# Side-chain choices in a minibinder for an Rsd/AlgQ anti-sigma factor

The target, an Rsd/AlgQ family anti-sigma factor from Gammaproteobacteria: MKNGKLNAAQQWQNVDSLLRRWLAERQQLLSLFCSLSSAATETPPRTSAQPKIDRFCEILVDYVSAGHFEVYCELLDEGARRGARGSHEAAALYQQIVPTTAVALDFNDRYLRRAGCTNFAADLSELGQVLASRFDWEDELVRLLHLGSRAVA

The starting 66-residue binder: RLVRIIRRFIERFGPDDEELQRIFDRMAAAAAANGGQLSPDEQRFYRRRFLREYLASAEEEARRRR

Here is the predicted structure of the unmutated complex.
Amino acid sequence: MKNGKLNAAQQWQNVDSLLRRWLAERQQLLSLFCSLSSAATETPPRTSAQPKIDRFCEILVDYVSAGHFEVYCELLDEGARRGARGSHEAAALYQQIVPTTAVALDFNDRYLRRAGCTNFAADLSELGQVLASRFDWEDELVRLLHLGSRAVA
Amino acid sequence: RLVRIIRRFIERFGPDDEELQRIFDRMAAAAAANGGQLSPDEQRFYRRRFLREYLASAEEEARRRR
């Protein structure tokens, strides 16, 4: 039984629920990355690996798009409504994240439905390094705008 | 669902870009043809198409501001 009015704690919980779902997708992406990275000692990848590469590429796009279209918007809105310090820091973090999306999309274009590429292991390793940086910037954005908005930890 | 999410995104973060609007209109028309929903393949197609144009548009907008 709910009235139609949301207080600050409820708004925070709604964003927290979104973050939990989104970070679960990140864990799924990382699980597939590790599986592919282990198998990529065989270069080029076998054609039997293509369904897993395709699934990785699909989750990759789902994750990065959810970031831009849902998560970053909600975090910035939450920070602005609560007067969080570091609005310039948040903008800088967002600008660092943006070019990593292009790397993910380029990887997706190169490997989705494309068997037999000879650079897969190297490109996967480079993507992994780029994603690690992106995740660090995303984690800092969350700390700054969501966790910093909660006065009590 | 995706249509509503992307419309909100354009309103908050989207640069003024006719190609972004054109892609949005195509996605909305496709969703309307399917009772307001896109298939999973259509959703991924439009997500990729939209992200690519957004990145290009955001880079161009930053250049024009400086």
């Amino acid at each position: 039984m709910k009235n139609g009015k949301l207080n600050a704690a409820q708004q925070w919980q709604n964003v927290d629920s979104l973050l939990r779902r989104w970070l679960a997708e990140r864990q799924q992406l990382l699980s597939l990355f590790c599986s592919l990275s282990s198998a990529a000692t065989e270069t080029p990848p076998r054609t039997s690996a293509q369904p897993k590469i395709d699934r990785f590429c699909e989750i990759l796009v789902d994750y990065v798009s959810a970031g831009h279209f849902e998560v970053y918007c909600e975090l910035l809105d939450e920070g602005a409504r609560r007067g969080a310090r570091g609005s310039h820091e948040a903008a800088a973090l967002y600008q660092q994240i943006v070019p990593t999306t292009a790397v993910a999309l380029d990887f997706n274009d190169r490997y989705l439905r494309r068997a037999g590429c000879t650079n897969f292991a190297a490109d996967l390793s480079e993507l992994g390094q780029v994603l690690a940086s992106r995740f660090d910037w995303e984690d800092e954005l969350v700390r700054l705008l969501h966790l910093g908005s909660r006065a009590v930890a | 669902r995706l249509v509503r999410i992307i419309r909100r995104f354009i309103e908050r973060f989207g640069p003024d870009d006719e190609e972004l609007q054109r892609i949005f209109d195509r996605m909305a028309a496709a969703a309307a043809a399917n009772g307001g929903q896109l298939s999973p393949d259509e959703q991924r197609f439009y997500r990729r198409r939209f992200l690519r144009e957004y990145l290009a548009s955001a880079e161009e907008e930053a250049r024009r501001r400086r």

The target site is helical, with a nonpolar patch around Phe69, Val98 and Leu105 and acidic residues including Asp62, Glu74, Asp77, Asp106 and Asp109. The binder meets it with helices 1 and 3.

All structures and binding effects here are model predictions, not experimental findings. Each trial mutates the binder and is compared with the reference, the best design so far.

## Trial 1: Trp9, Tyr48, Glu51, Tyr52

Do tryptophan in place of Phe9, tyrosine in place of Arg48 and Arg52, and glutamate in place of Leu51 improve binding, or are they a liability?

They are a severe predicted liability, leaving no reliable pose. Leu51 packs against target Phe69 and Leu105, so burying a charge there may contribute.

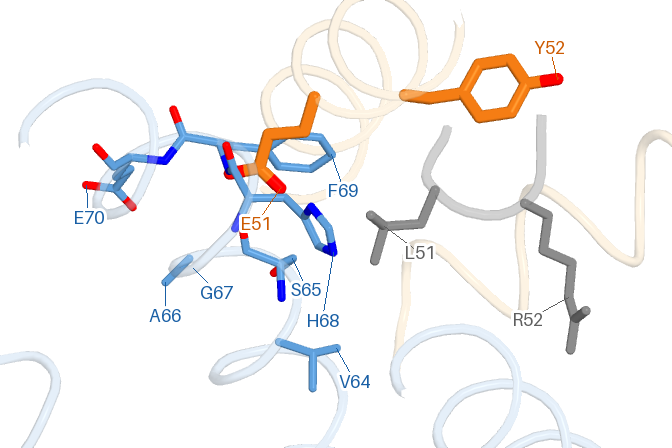
Binder Glu51 and Tyr52 overlaid on the earlier pose near target His68 and Phe69, with old side chains gray, new ones orange and target residues blue. Dashes in these pictures mark polar contacts in a single prediction; only those that persist from model to model count as bonds in the text.

## Trial 2: Met6, Phe48, Ile52, Tyr55

Do methionine in place of Ile6, phenylalanine in place of Arg48, isoleucine in place of Arg52 and tyrosine in place of Leu55 favor or disfavor binding?

They strongly disfavor predicted binding, and placement becomes uncertain. Isoleucine cannot reproduce Arg52's salt bridges to target Asp106 and Asp109, and tyrosine may crowd Leu55's spot beside target Ala102.

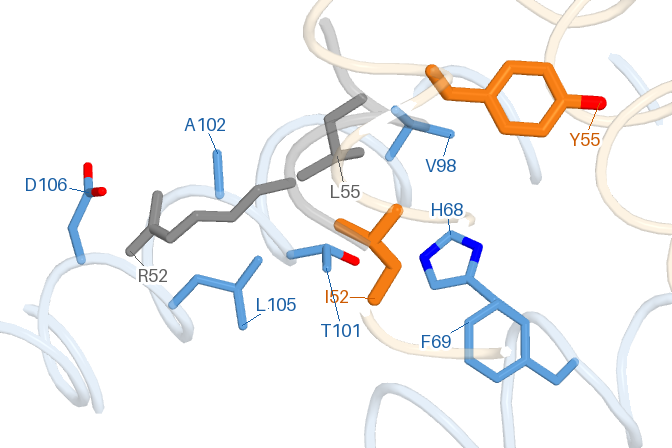
Binder Ile52 and Tyr55 overlaid on the earlier pose near target Ala102 and Asp106.

## Trial 3: Leu44, Trp50, Gln51, Leu52

Do leucine in place of Arg44 and Arg52, tryptophan in place of Phe50 and glutamine in place of Leu51 make the binder stickier?

No, it is predicted to be far less sticky, with no dependable pose. Two salt-bridging arginines disappear while central position 51 turns polar, so the causes cannot be separated.

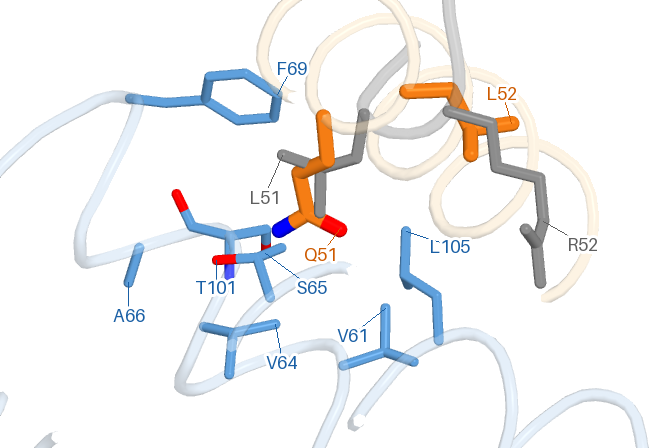
Binder Gln51 and Leu52 overlaid on the earlier pose near target Phe69 and Leu105.

## Trial 4: Val6, Met12

With valine in place of Ile6 and methionine in place of Arg12, is the binder likely to gain or lose affinity?

It is predicted to lose affinity, and its pose is uncertain. Ile6 packs against target Phe69 and Arg12 pairs with target Asp77; either change could matter.

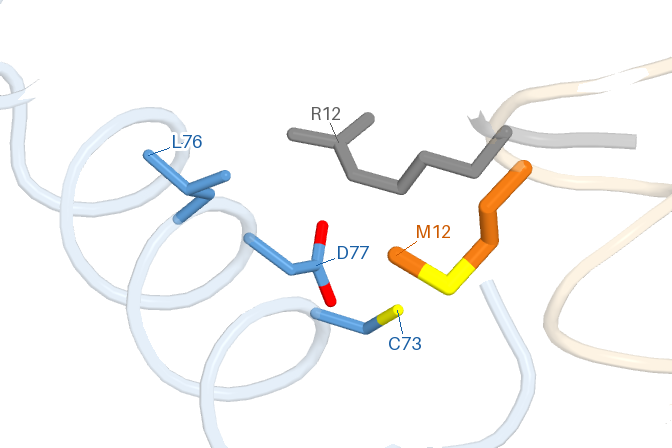
Binder Met12 near target Cys73 and Asp77.

## Trial 5: Ala5

With alanine in place of Ile5, would binding be weaker or stronger?

Neither; it is modelled as roughly equal. Isoleucine rests on target Phe69 and Glu70, while alanine only grazes them, suggesting this packing is dispensable.

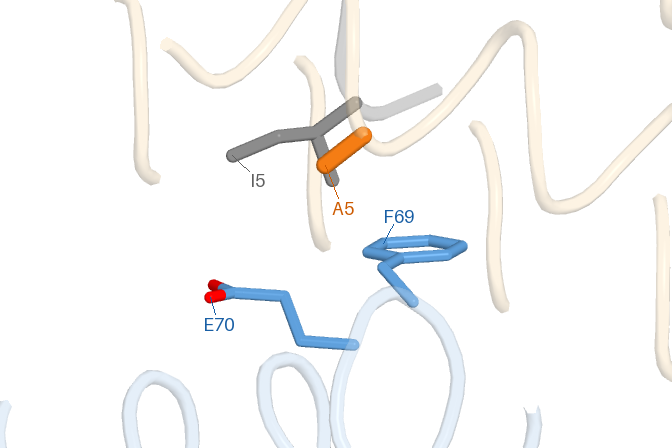
Binder Ala5 near target Phe69 and Glu70.

## Trial 6: Lys8

How does lysine in place of Arg8 look for binding?

Unremarkable, with predicted binding about unchanged. Lysine keeps both salt bridges to target Glu74 and Asp77, so either positive side chain seems to serve.

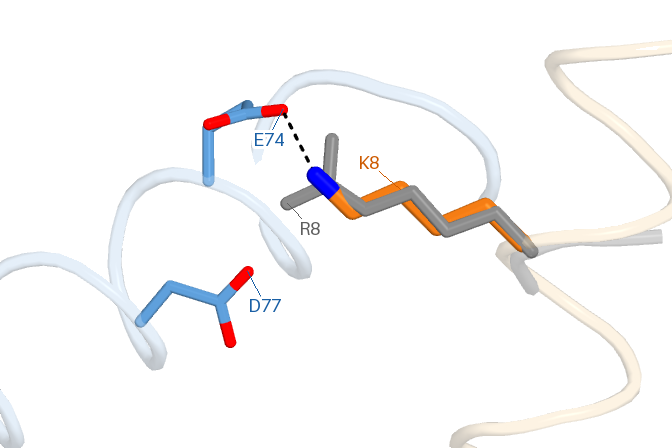
Binder Lys8 near target Glu74 and Asp77.

## Trial 7: His12

Does histidine in place of Arg12 improve binding, or is it a liability?

Neither; it is predicted to be neutral. A hydrogen bond and packing replace the salt bridge to target Asp77, so a full charge appears unnecessary.

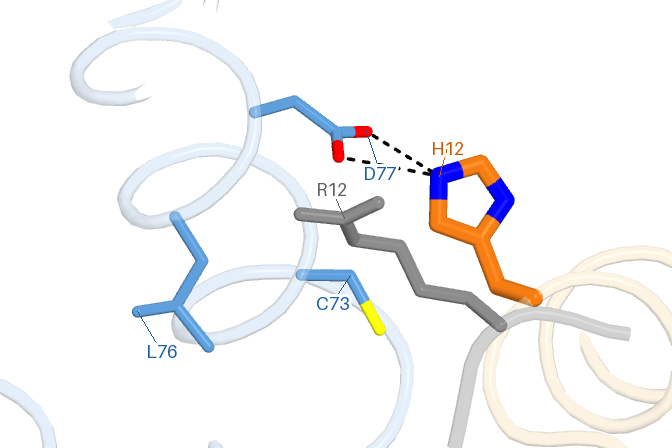
Binder His12 near target Asp77.

## Trial 8: Tyr9, Val13, Met44, Pro50

Do tyrosine in place of Phe9, valine in place of Phe13, methionine in place of Arg44 and proline in place of Phe50 favor or disfavor binding?

They heavily disfavor modelled binding, and no clear pose emerges. Valine may fall short of target Cys73 and Leu76, which Phe13 covers, and proline could disrupt helix 3.

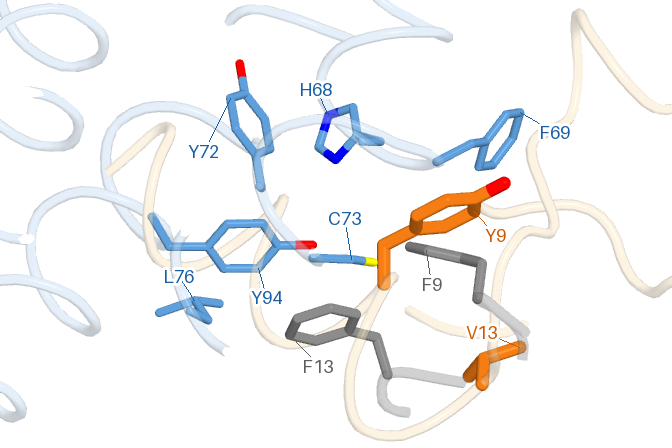
Binder Tyr9 and Val13 overlaid on the earlier pose near target Phe69 and Leu76.

## Trial 9: Glu8, Leu13, Glu50, Asp51

Do glutamate in place of Arg8 and Phe50, leucine in place of Phe13 and aspartate in place of Leu51 make the binder stickier?

No, much less sticky by prediction, without a trustworthy pose. Glu8 would probably repel target Glu74 and Asp77, while two acids replace nonpolar partners of target Phe69.

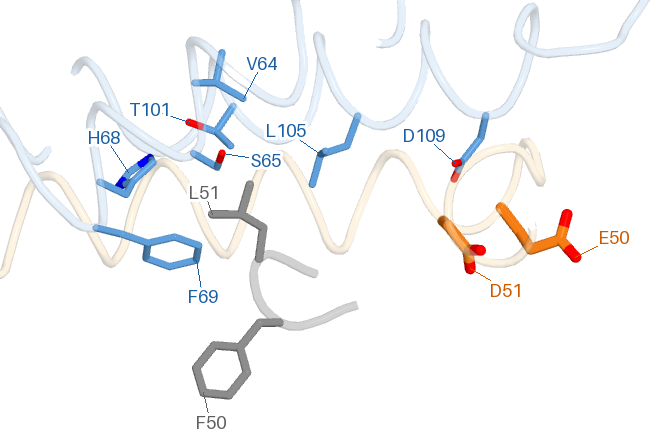
Binder Glu50 and Asp51 overlaid on the earlier pose near target Phe69 and Leu105.

## Trial 10: Met44

With methionine in place of Arg44, is affinity likely to rise or fall?

Predicted affinity holds. The salt bridge to target Asp62 goes, but methionine still lies against target Glu58 and adds target Val61, perhaps compensating. The starting design remains the reference.

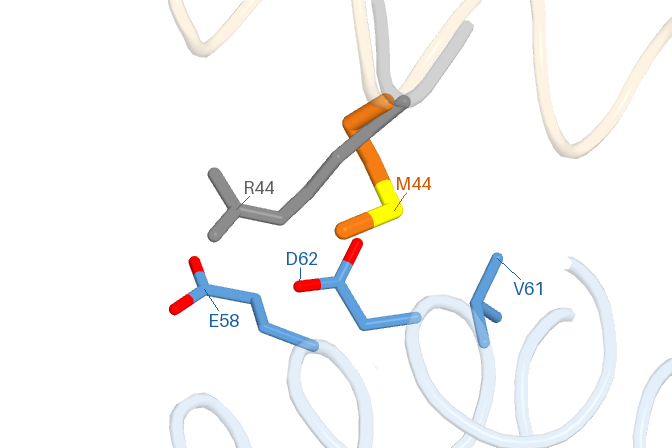
Binder Met44 near target Glu58, Val61 and Asp62.

## Trial 11: Ala5, Met12, Pro18, Ala47

With alanine in place of Ile5 and Arg47, methionine in place of Arg12 and proline in place of Glu18, would binding be weaker or stronger?

Stronger, the prediction says, and all four mutations enter the reference. Met12 trades a salt bridge for packing on target Cys73 and Asp77. Ala5 still touches target Phe69, while Pro18 makes no lasting contact. Position 47 loses its bridge to target Asp62, but binder Arg44 keeps its own and adds a hydrogen bond to the backbone of target Glu58.

No single mutation can be credited. Met12's presence here casts suspicion on Val6 in trial 4, though the backgrounds differ.

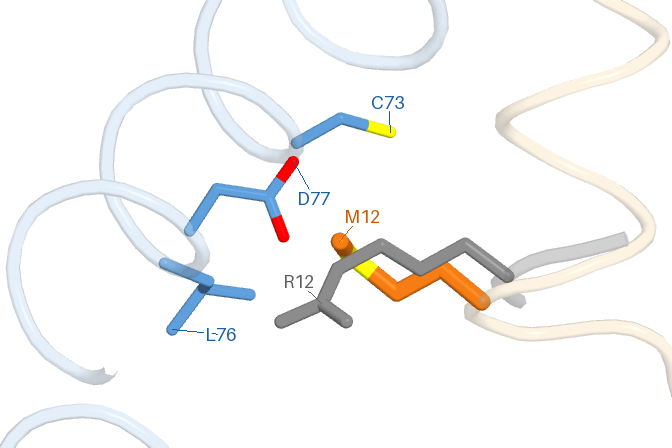
Binder Met12 near target Cys73, Leu76 and Asp77.

## Trial 12: Ile44

How does isoleucine in place of Arg44 look for binding?

Very poor; predicted binding deteriorates sharply. Isoleucine touches only target Glu58, losing the backbone hydrogen bond, Val61 packing and Asp62 bridge. Since methionine is tolerated in trial 10, length and flexibility may matter, or Arg44 may count for more with binder Arg47 gone.

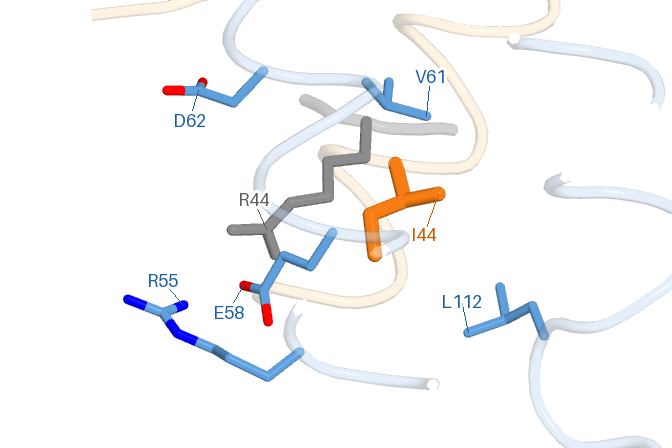
Binder Ile44 near target Glu58, Val61 and Asp62.

## Trial 13: Ile9, Leu13, Tyr50, Gln52

Do isoleucine in place of Phe9, leucine in place of Phe13, tyrosine in place of Phe50 and glutamine in place of Arg52 help binding, or are they a liability?

They are a major predicted liability, with placement unresolved. Losing the rings that span target His68, Phe69, Cys73, Leu76 and Tyr94 may compound the loss of Arg52's charge.

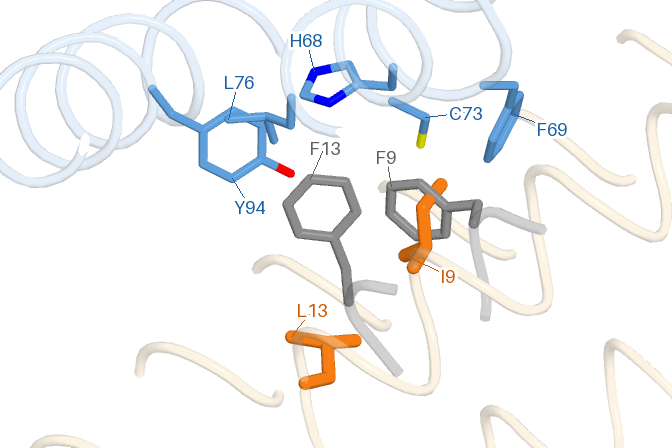
Binder Ile9 and Leu13 near target Phe69, Cys73 and Leu76.

## Trial 14: His8, Phe55

Do histidine in place of Arg8 and phenylalanine in place of Leu55 favor or disfavor binding?

They greatly disfavor computed binding and leave the pose in doubt. Mostly uncharged histidine is unlikely to keep Arg8's bridges, and phenylalanine may be too bulky against target Val98, Thr101 and Ala102.

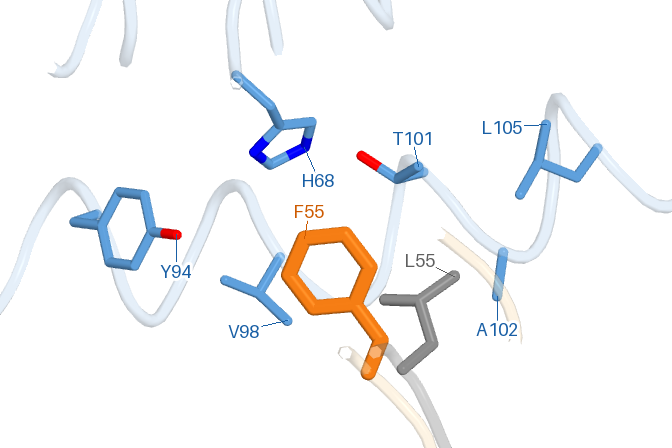
Binder Phe55 near target Val98, Thr101 and Ala102.

## Trial 15: Leu50, Val58

Do leucine in place of Phe50 and valine in place of Ala58 make the binder stickier?

Yes, it is predicted to be stickier, and both mutations join the reference. Leucine brushes target Phe69 where phenylalanine packed against it, and valine just reaches target Val98, which alanine did not. These light contacts do not clearly explain the gain.

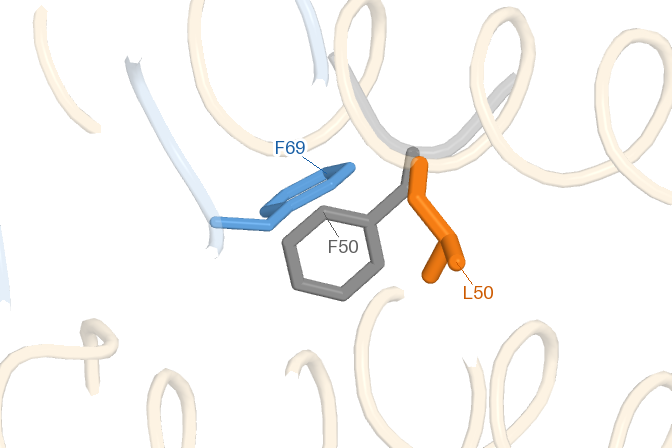
Binder Leu50 near target Phe69.

## Trial 16: Tyr50, Tyr52

With tyrosine in place of both Leu50 and Arg52, is the binder likely to gain or lose affinity?

It is expected to lose affinity. Tyr50 packs more fully on target Phe69, and Tyr52 hydrogen-bonds to target Asp106 and Asp109, but these bonds may be poor substitutes for salt bridges. Binder Phe9 also loses contact with target His68.

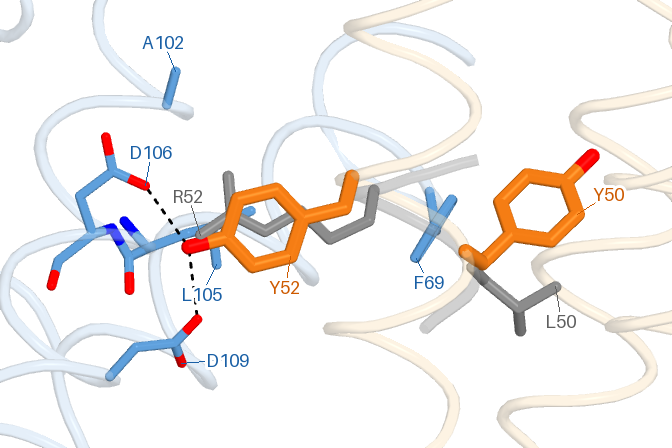
Binder Tyr50 and Tyr52 near target Phe69, Asp106 and Asp109.

## Trial 17: Tyr9, Leu13, Pro51, Leu52

With tyrosine in place of Phe9, leucine in place of Phe13 and Arg52, and proline in place of Leu51, would binding be weaker or stronger?

Far weaker by prediction, with no credible pose. Proline probably distorts helix 3 where it meets target His68 and Phe69, and Arg52's bridges vanish too.

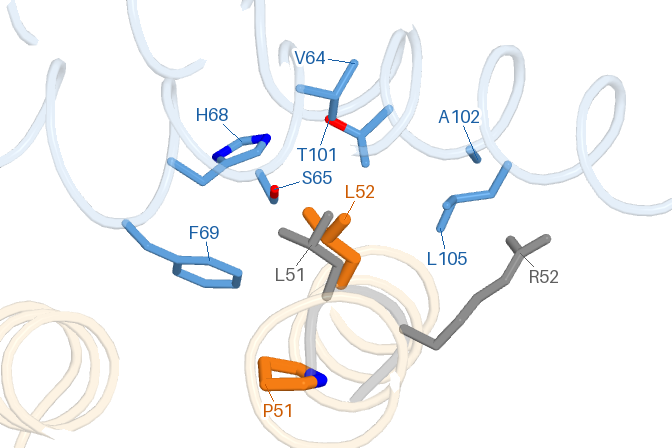
Binder Pro51 and Leu52 near target Phe69 and Leu105.

## Trial 18: Asn12, Pro48, Thr50, Gln51

How do asparagine in place of Met12, proline in place of Arg48, threonine in place of Leu50 and glutamine in place of Leu51 look for binding?

Very poor; modelled binding collapses and the pose is unsettled. Proline removes Arg48's contacts with target Val61 and Asp109, and polar replacements probably suit target Phe69 less well than the leucines.

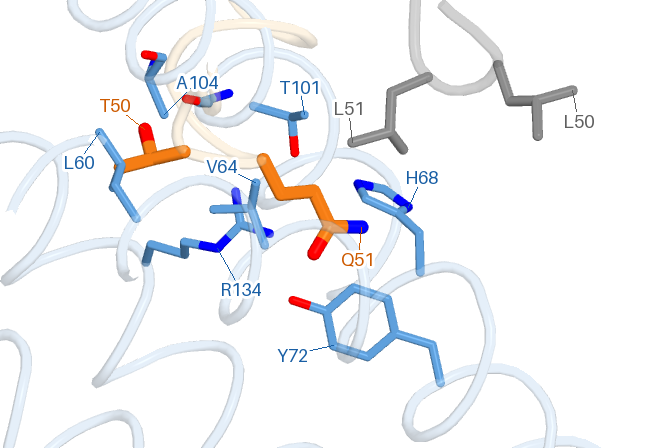
Binder Thr50 and Gln51 overlaid on the earlier pose near target Val64 and His68.

## Trial 19: Asp57

Does aspartate in place of Ser57 improve binding, or is it a liability?

It improves predicted binding and is kept. Neither residue steadily touches the target, so the effect is presumably indirect: binder Ala47 now packs on target Phe69, and binder Val58 on target Val98.

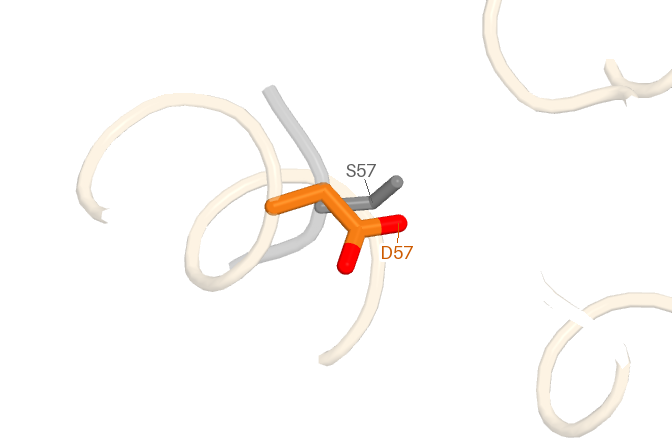
Binder Asp57, with no target residue close enough to show.

## What this target wants

The best design combines trials 11, 15 and 19, and is predicted to bind far better than the start, with a confidently modelled interface.

Its sequence: RLVRAIRRFIEMFGPDDPELQRIFDRMAAAAAANGGQLSPDEQRFYARRLLREYLADVEEEARRRR

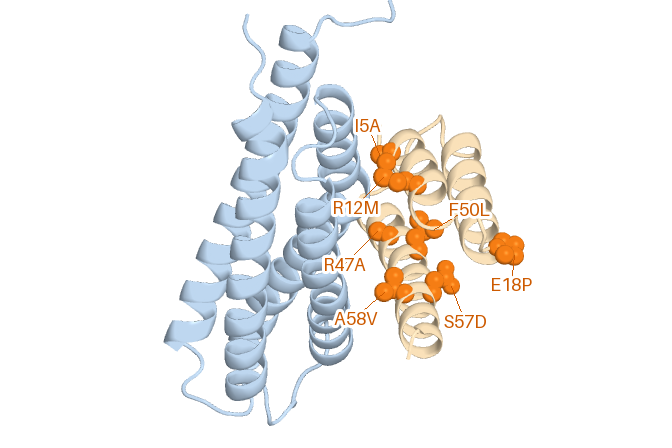
The final complex, target pale blue and binder pale orange, with side chains changed from the start as orange spheres.

The predictions favor a nonpolar center: binder Ile6, Phe9, Leu50 and Leu51 around target Phe69, Phe13 against target Cys73 and Leu76, and Leu55 and Val58 beside target Val98. Binder Tyr54 adds a hydrogen bond to target Tyr94.

Around that center, they favor arginine or lysine at binder position 8 for target Glu74 and Asp77, Arg52 for target Asp106 and Asp109, and a long side chain at 44, preferably arginine once Arg47 is gone. Binder positions 5, 12 and 47 appear more forgiving, and Asp57 helps without direct contact.

They disfavor isoleucine at binder position 44, polar or charged residues at 51, aromatics at 55, prolines within helix 3 and loss of charge at 8 or 52. Only the first is tested alone; the rest are inferences from combined mutations.